# Substitutions in a minibinder against 3-hydroxyacyl-ACP dehydratase

The target was 3-hydroxyacyl-ACP dehydratase from *Myroides odoratus*.

Target sequence: MNNSFYILDYIPHCYPYRFIDSISEISKSHVIGKCFLSSESFFYKGHFPQSPITPGYIITEIMAQIGVLALGIYLNKENIQKINAAFLTSTNVKFFNISYPNDTITVKSKLIYYKLNTIKCKIEAYNQHELLLCKGVLTGKIK

Starting binder sequence: SELDRILSPEEIHRFLEEHPNFARKFAEFQGIPDDPEQLARLFRNVQQRPRGRAFLREAFETFEGQ

Here is the predicted structure of the unmutated complex.
């Protein structure tokens, strides 16, 4: 009974813009997943060579792929092969701490609602030390 | 420099007001548009650890030192 295995196969994002490594929990109302941010990632190049940090937009993208897209794929009762497109329509997030290279990001998402192809989730992102990085509400469309 | 110590909330707001180029670029890099309270909160939390203070110093020198 490992439904998360099939979800990862239907995530449309590819290297180097795929930010979901695993799903540890998923249900009709929530998802928990992880993403490792290798220090070799493209978004660490060029800025702050002695003190590189993860850009905030990368954290938001991880929250979107794990917290919205993966949950949306799971929630579709029909064959998951029918999902053709997914995109964010709004984000309302607050940042609390910075992420650094080689962090493992844990995303915890709770469904607010899913109707008329619109999915809305309350999402939190933590580092490997359970430090809150970012939280808020993301809304997307899954067709 | 004053970024070697922990600044009070009032000192953080004053620092960000006195260095608008730094504040703007830091906010852009983190994806925090035009919300000084959110930026100050992030600054306050980041400064609590030596690694965070090191980042703030390097970012400030980079954005302000040209």
């Amino acid at each position: 009974m490992n439904n998360s295995f099939y979800i990862l196969d239907y995530i449309p994002h590819c290297y180097p813009y795929r930010f979901i490594d695993s799903i540890s929990e998923i249900s009709k109302s929530h998802v928990i997943g992880k993403c490792f941010l290798s220090s070799e990632s493209f978004f660490y190049k060029g800025h702050f060579p002695q003190s590189p940090i993860t850009p905030g937009y990368i954290i938001t993208e991880i929250m979107a792929q794990i917290g919205v897209l993966a949950l949306g794929i799971y929630l579709n009762k029909e064959n998951i092969q029918k999902i053709n497109a997914a995109f964010l329509t709004s984000t309302n997030v607050k940042f609390f701490n910075i992420s650094y290279p080689n962090d493992t990001i844990t995303v915890k998402s709770k469904l607010i609602y899913y109707k008329l192809n619109t999915i809305k989730c309350k999402i939190e992102a933590y580092n490997q030390h359970e430090l809150l990085l970012c939280k808020g509400v993301l809304t997307g469309k899954i067709k | 420099s004053e970024l070697d110590r922990i600044l009070s909330p009032e000192e953080i707001h004053r620092f960000l007001e006195e260095h608008p180029n730094f504040a703007r670029k830091f906010a852009e890099f983190q994806g925090i548009p035009d919300d000084p309270e959110q930026l100050a909160r992030l600054f306050r939390n980041v400064q609590q650890r030596p690694r965070g203070r090191a980042f703030l110093r390097e970012a400030f020198e980079t954005f302000e030192g040209q």

All structures and binding effects described here were computed, and however plausible, none was measured.

## L42M and N45Y

The L42M/N45Y mutant ranked far worse than the starting design, which served as the baseline. In binder helix 3, Leu42 had packed against the target's Phe95, Phe96 and Asn97, and Asn45 had hydrogen-bonded to the Phe96 backbone. The mutant could not be placed reliably on the target. A tyrosine may be too large to make that short-range bond, but the two substitutions were not separated.

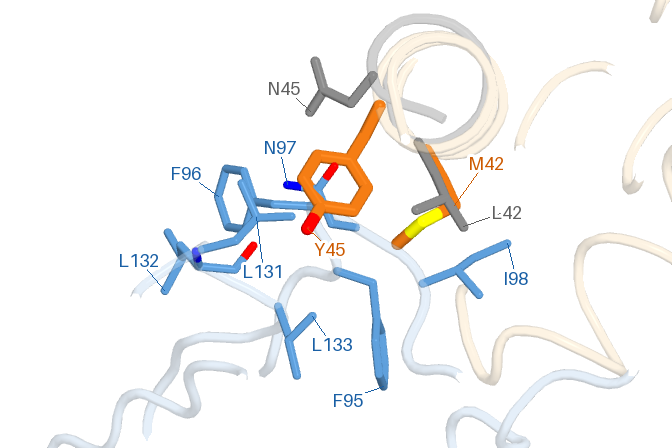
L42M and N45Y are laid onto the baseline pose near target Phe95, Phe96 and Asn97, with old side chains gray, new ones orange and target residues blue. Dashes in these pictures mark polar contacts in a single prediction; the text follows the consensus of the predictions, so the two can differ.

## Q30R, I32G and Q38S

Combining Q30R, I32G and Q38S made the modelled interaction much weaker. Gln30 in helix 2 had only grazed the target around Gly56, Phe95 and Ile98, while the loop residue Ile32 lay against Phe95. Gln38 in helix 3 had contacted target Lys94 and hydrogen-bonded to the Phe95 backbone. No dependable pose emerged, perhaps because a charge was introduced near a largely nonpolar patch while two contacting side chains were cut back.

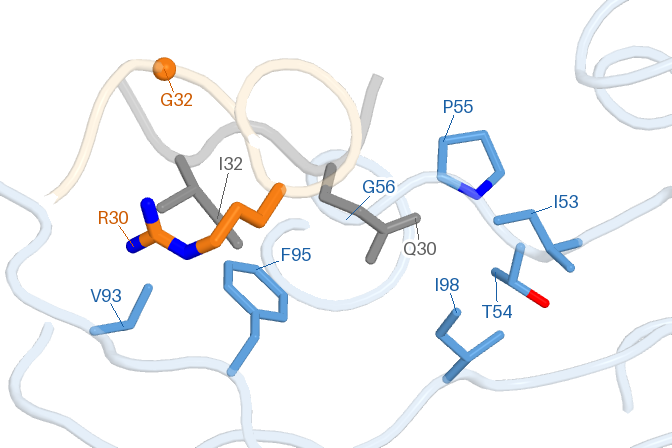
Q30R and I32G are shown near target Ile53, Gly56, Phe95 and Ile98.

## F29Y and E58V

With F29Y and E58V, the design ranked far worse. Phe29 in helix 2 had rested on target His47, Phe48, Ile53 and Pro55, with a backbone hydrogen bond to Gly56. Glu58 in helix 4 had packed on target Phe48 and Gln50 and hydrogen-bonded to Gln50 and Ser51. The mutant's position was uncertain. Valine cannot make side-chain hydrogen bonds, and tyrosine adds a hydroxyl at a mostly hydrophobic site, so either could have contributed.

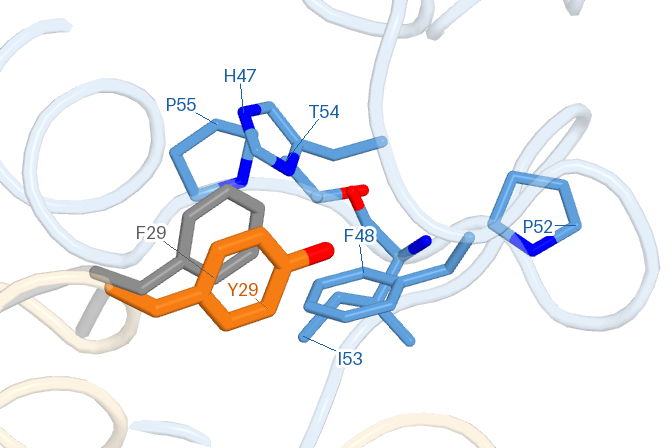
F29Y is overlaid on the baseline pose beside target His47, Phe48, Ile53 and Pro55.

## R51S

R51S alone greatly weakened the modelled interaction. The binder's Arg51, in helix 4, had packed against target Tyr100, and with serine there was no convincing bound arrangement. Arginine's long chain and flat, charged end suit an aromatic ring, which serine was probably too short to reach.

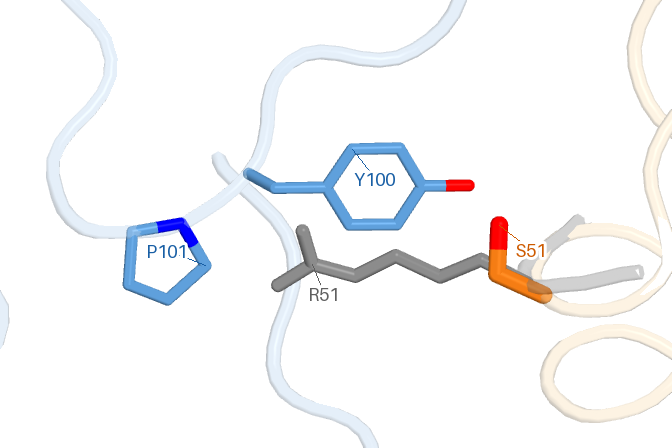
R51S is shown with target Tyr100 and Pro101.

## Q38A and R51Y

The Q38A/R51Y mutant also ranked far below the baseline. It had no reliable pose. Alanine could not supply the hydrogen bond from Gln38 to the target's Phe95 backbone, and tyrosine may have been a poor replacement for arginine against target Tyr100. Their individual effects remained unknown.

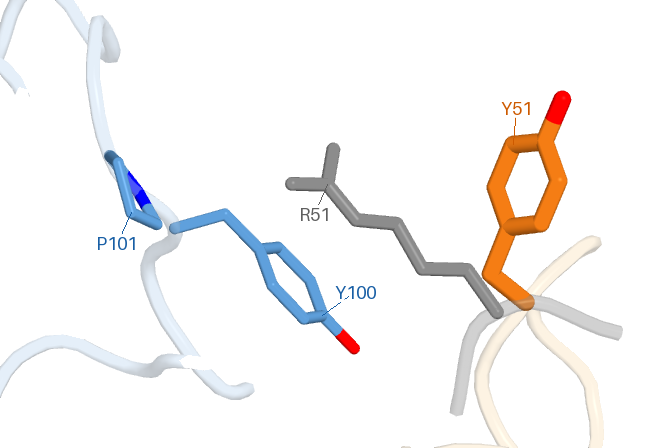
R51Y is superimposed on the baseline pose near target Tyr100 and Pro101.

## Q30M and Q38E

Q30M with Q38E made the modelled interaction much stronger, and this mutant became the baseline. Where Gln30 had made only glancing contact, Met30 packed against target Gly56, Phe95 and Ile98. Glu38 stayed against target Lys94 and formed a salt bridge with it. Position 38 lost its hydrogen bond to the Phe95 backbone, but binder Arg41 gained one. A flexible nonpolar side chain on a hydrophobic patch and an acid beside a lysine both plausibly helped, although neither was tested alone.

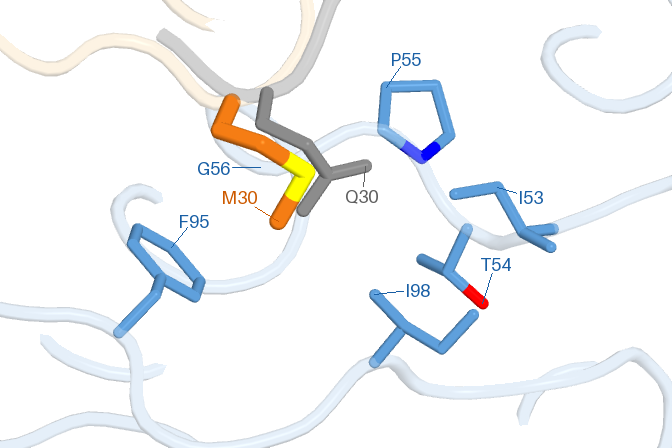
Q30M is shown among target Ile53, Gly56, Phe95 and Ile98.

## F29M and E58V

On the new baseline, F29M with E58V ranked far worse. No trustworthy pose was obtained. Methionine lacks the flat ring that Phe29 had set against target Phe48, Ile53 and Pro55, and valine again removed the polar group that linked Glu58 to target Gln50 and Ser51. Because both position 29 mutants so far contained E58V, neither established the importance of the ring.

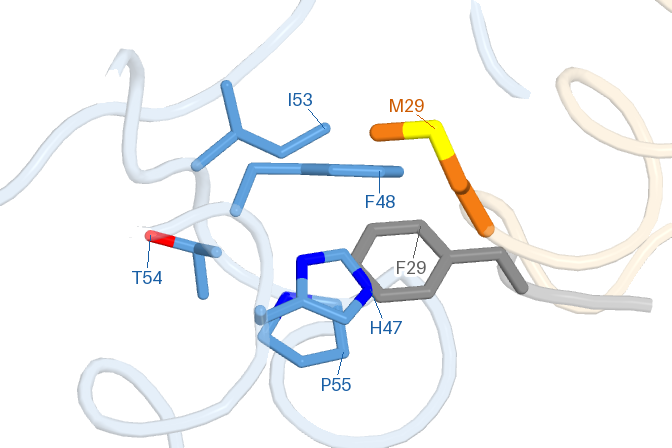
F29M is shown beside target His47, Phe48, Ile53 and Pro55.

## R41F and L42I

The modelled interaction became weaker with R41F and L42I, both in helix 3. Phe41 packed on target Lys94 and Phe96, removing a positive charge near the lysine but also giving up arginine's hydrogen bond to the Phe95 backbone. Ile42 kept leucine's contacts with target Phe95, Phe96 and Asn97. Elsewhere, binder Glu38 lost its packing and salt bridge with Lys94, and Met30 lost contact with target Gly56. These losses apparently outweighed new packing between binder Arg49 and target Leu131.

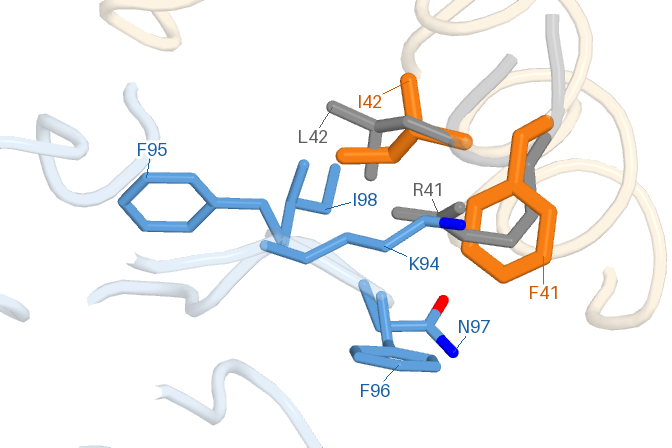
R41F and L42I are shown along target Lys94 to Ile98.

## P33D

P33D ranked worse than the baseline. Neither proline nor aspartate made a lasting target contact from this binder loop, so the contacts did not explain the result.

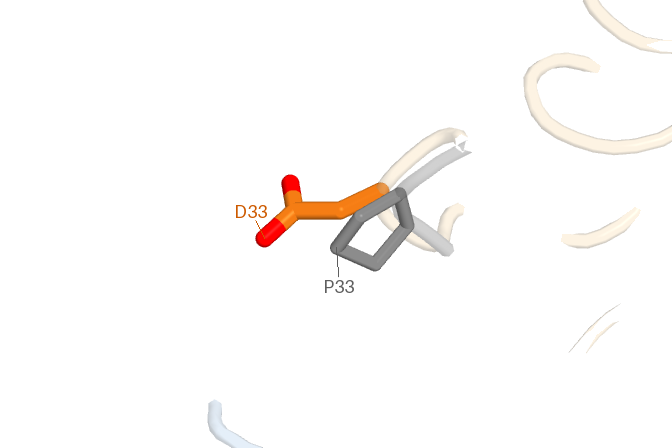
P33D is shown with no target residue close enough to draw.

## E17R

A much weaker modelled interaction followed E17R. Glu17 in helix 1 had no persistent contact with the target, yet the mutant could not be positioned with confidence. The charge reversal may have affected the binder itself, but the interface offered no explanation.

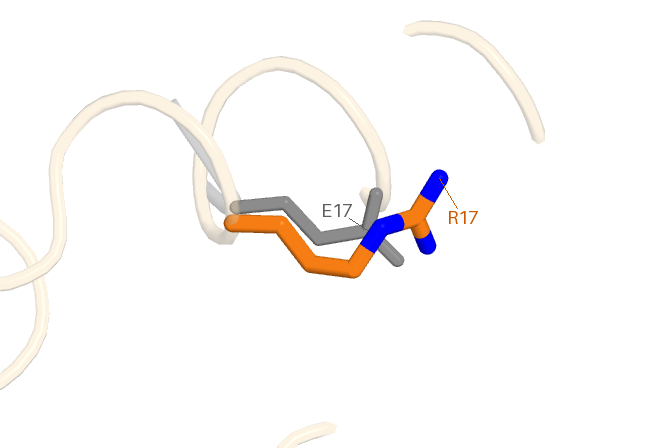
E17R is shown without any target residue in drawing range.

## E58Q

The E58Q mutant ranked far worse. Glu58 had packed on target Phe48, Gln50 and Ser51, hydrogen-bonding to the backbone of the latter two and to the Ser51 side chain. Gln58 retained only packing on Ser51. Binder Ala54 also lost its backbone hydrogen bond to Ser51, and Met30 lost contact with target Gly56. As glutamine is similar in size, the result suggested that this target loop favored a carboxylate, a stronger hydrogen-bond acceptor. Both E58V mutants were consistent with that reading.

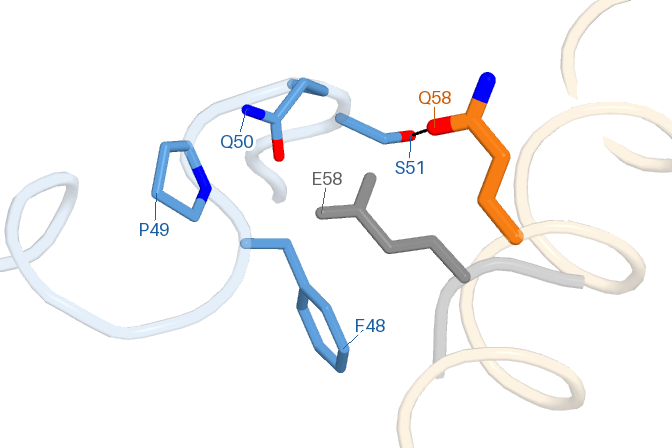
E58Q is shown beside target Phe48, Pro49, Gln50 and Ser51.

## E2L, P9D and P20E

Together, E2L, P9D and P20E weakened the modelled interaction considerably. They lay in the binder's N-terminal loop, helix 1 and helix 2, respectively. None of these positions steadily touched the target before or after substitution, leaving the decline unexplained.

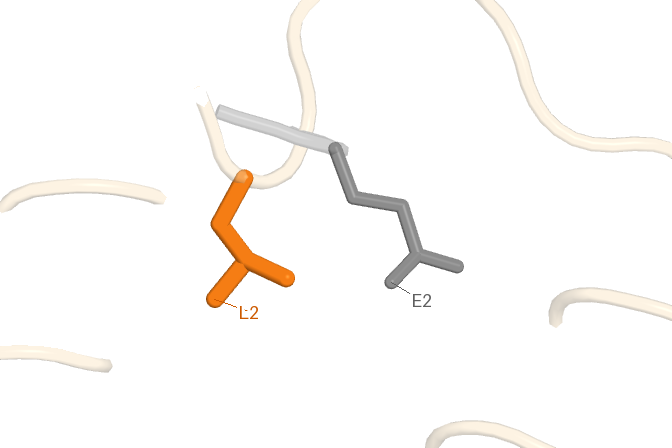
E2L is shown with no target residue near enough to appear.

## I32L, L42A and R51L

The mutant carrying I32L, L42A and R51L ranked far worse. Its placement on the target was unresolved. Leucine changed the branching of the side chain against target Phe95, alanine removed most of the one against Phe95, Phe96 and Asn97, and Leu51 lacked arginine's reach and charge beside Tyr100. The outcome resembled those of the other Arg51 replacements but could not be assigned to one substitution.

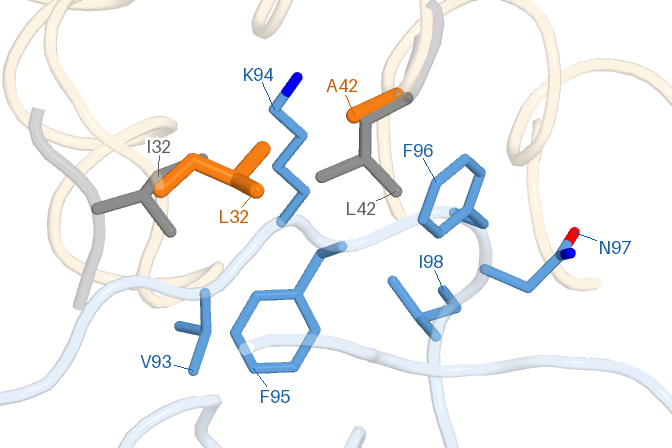
I32L and L42A are laid onto the baseline pose beside target Val93 to Ile98.

## M30F and L42I

M30F with L42I left the modelled interaction far weaker. Met30 had fitted against target Gly56, Phe95 and Ile98, and Leu42 against Phe95, Phe96 and Asn97, but the mutant gave no credible pose. Since Ile42 had kept those contacts when paired with R41F, crowding by the rigid Phe30 ring was the likelier cause, though it was not isolated.

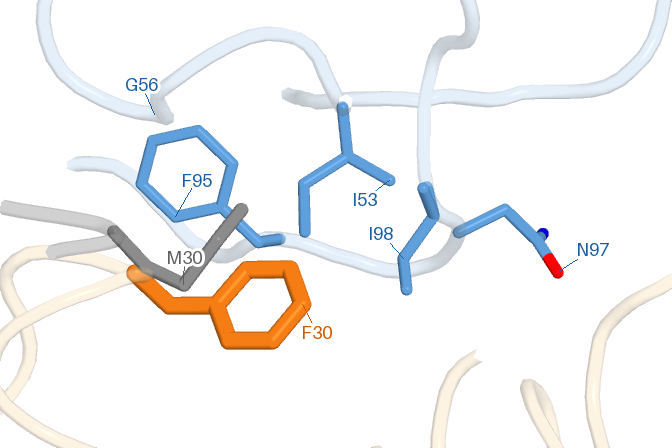
M30F is shown near target Ile53, Gly56, Phe95 and Ile98.

## P20E, N21P and R49S

The combination of P20E, N21P and R49S ranked better and was carried forward as the baseline. Positions 20 and 21 in helix 2 made no steady target contact in either design, and Ser49 gave up the faint contact between the loop residue Arg49 and target Leu131. Binder Ile32, Ala54 and Glu58 also lost contacts with target Phe95, Ser51 and Phe48, respectively. The contacts therefore did not account for the gain. Proline can suit the start of a helix, so an effect on the binder's fold was possible.

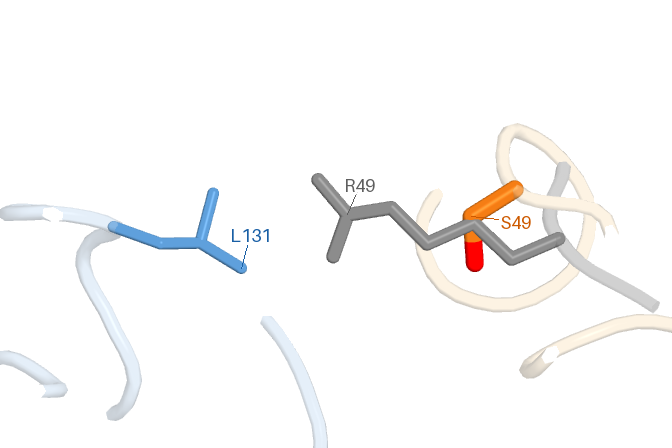
R49S is shown with target Leu131.

## R41W, L42F and N45Q

Introducing R41W, L42F and N45Q produced a far worse ranking. These helix 3 positions had lined target Lys94 to Asn97, with Arg41 and Asn45 hydrogen-bonding to the backbones of Phe95 and Phe96, respectively. The mutant had no well-defined pose. All three side chains were enlarged, which may have kept the helix from approaching that backbone.

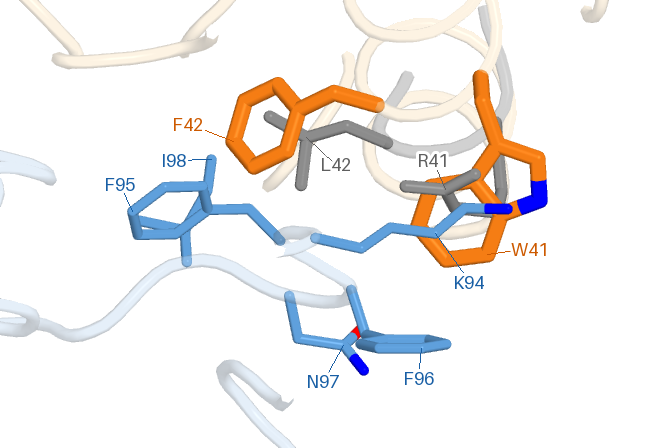
R41W and L42F are shown alongside target Lys94 to Ile98.

## V46G

V46G made the modelled interaction much weaker. Val46 in helix 3 had packed on target Ile98, which glycine scarcely reached. Binder Met30 also lost contact with Ile98, and Phe29 with target Thr54. The contacts of binder Ile32, Ala54 and Glu58 that the baseline had lost returned, and Arg41 no longer lay close to the like charge of target Lys94, but this did not compensate. Removing valine probably loosened the hydrophobic packing around Ile98, and glycine may also have destabilized the helix.

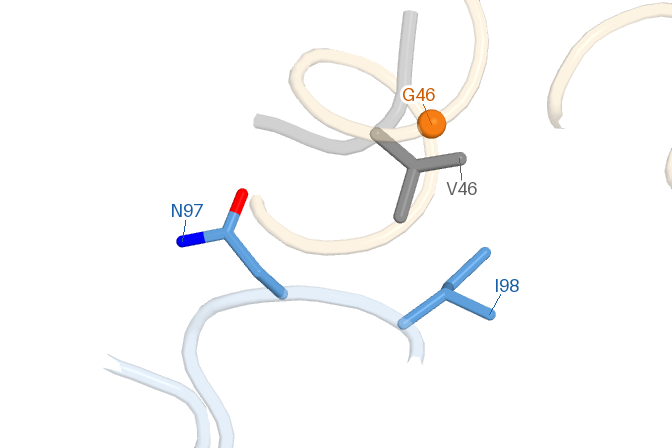
V46G is shown next to target Asn97 and Ile98.

## F29A and R51Y

The F29A/R51Y mutant ranked far worse than the baseline. It could not be docked with confidence. Alanine removed the ring that had covered target His47, Phe48, Ile53, Thr54 and Pro55, while tyrosine again replaced arginine beside target Tyr100. Either change could have been sufficient.

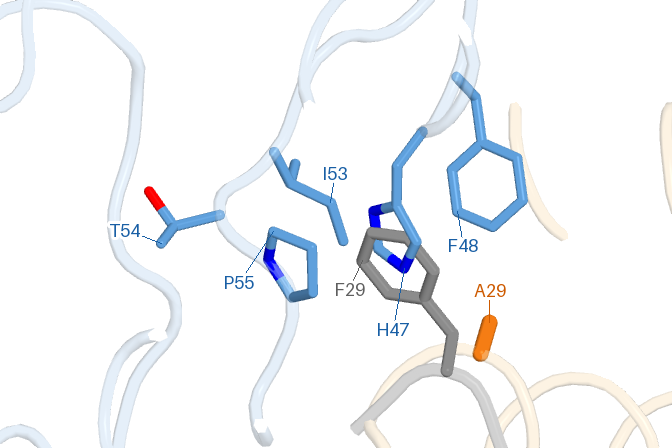
F29A is shown near target His47, Phe48, Ile53, Thr54 and Pro55.

## P33D

Applied to the baseline containing P20E, N21P and R49S, P33D strengthened the modelled interaction and was retained. Asp33 still had no steady target contact. However, binder Asp35 gained a salt bridge with target Lys94, Glu38 hydrogen-bonded to the Phe95 backbone, and Phe26 packed on Ile98. Binder Arg41 was also no longer close to the charge of Lys94. Replacing proline may have let the loop rearrange, but the earlier decline with P33D showed that any benefit depended on the surrounding sequence.

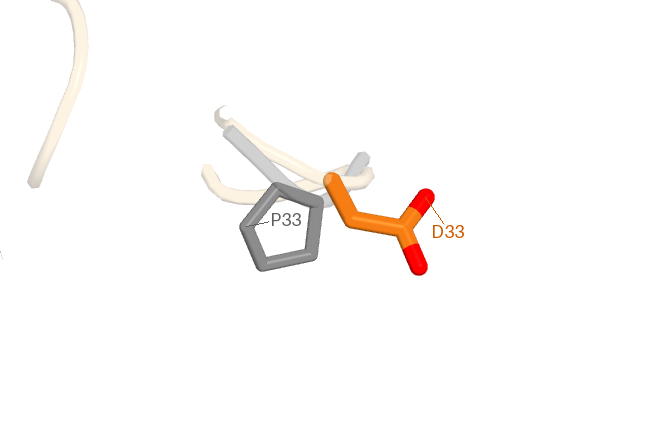
P33D is shown with no target residue within drawing distance.

## Final design

The best design carried P20E, N21P, Q30M, P33D, Q38E and R49S. It ranked far better than the starting binder, and its interface was predicted with confidence.

Final binder sequence: SELDRILSPEEIHRFLEEHEPFARKFAEFMGIDDDPEELARLFRNVQQSPRGRAFLREAFETFEGQ

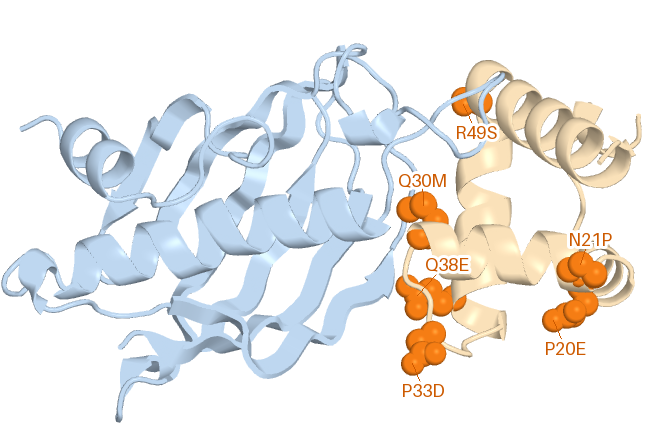
The final complex is shown with the target pale blue, the binder pale orange and the side chains that differ from the start as orange spheres.

## What the predictions favored

The predictions favored nonpolar side chains across target Phe48, Ile53, Pro55, Phe95 and Ile98. In the final binder, Phe29 and Phe55 covered the Phe48 and Ile53 region, flexible Met30 met Phe95 and Ile98, and Phe26, Val46 and Phe55 also packed on Ile98. Leu42 lay against target Phe96 and Asn97.

Around this core, the favored pattern placed acids at binder positions 35 and 38 facing target Lys94, with Glu38 and the compact Asn45 hydrogen-bonding to the backbones of target Phe95 and Phe96. Single substitutions supported keeping Val46, Arg51 against target Tyr100, and Glu58 beside target Ser51, although Glu58 retained only packing in the final model.

The predictions disfavored shortening Val46 or Arg51 and neutralizing Glu58. Replacing Phe29, putting a ring at position 30 or enlarging positions 41, 42 and 45 also fared poorly, though these were tested only in combinations. Positions away from the target could not be assumed neutral, and their preferred side chains depended, at least at position 33, on the rest of the binder.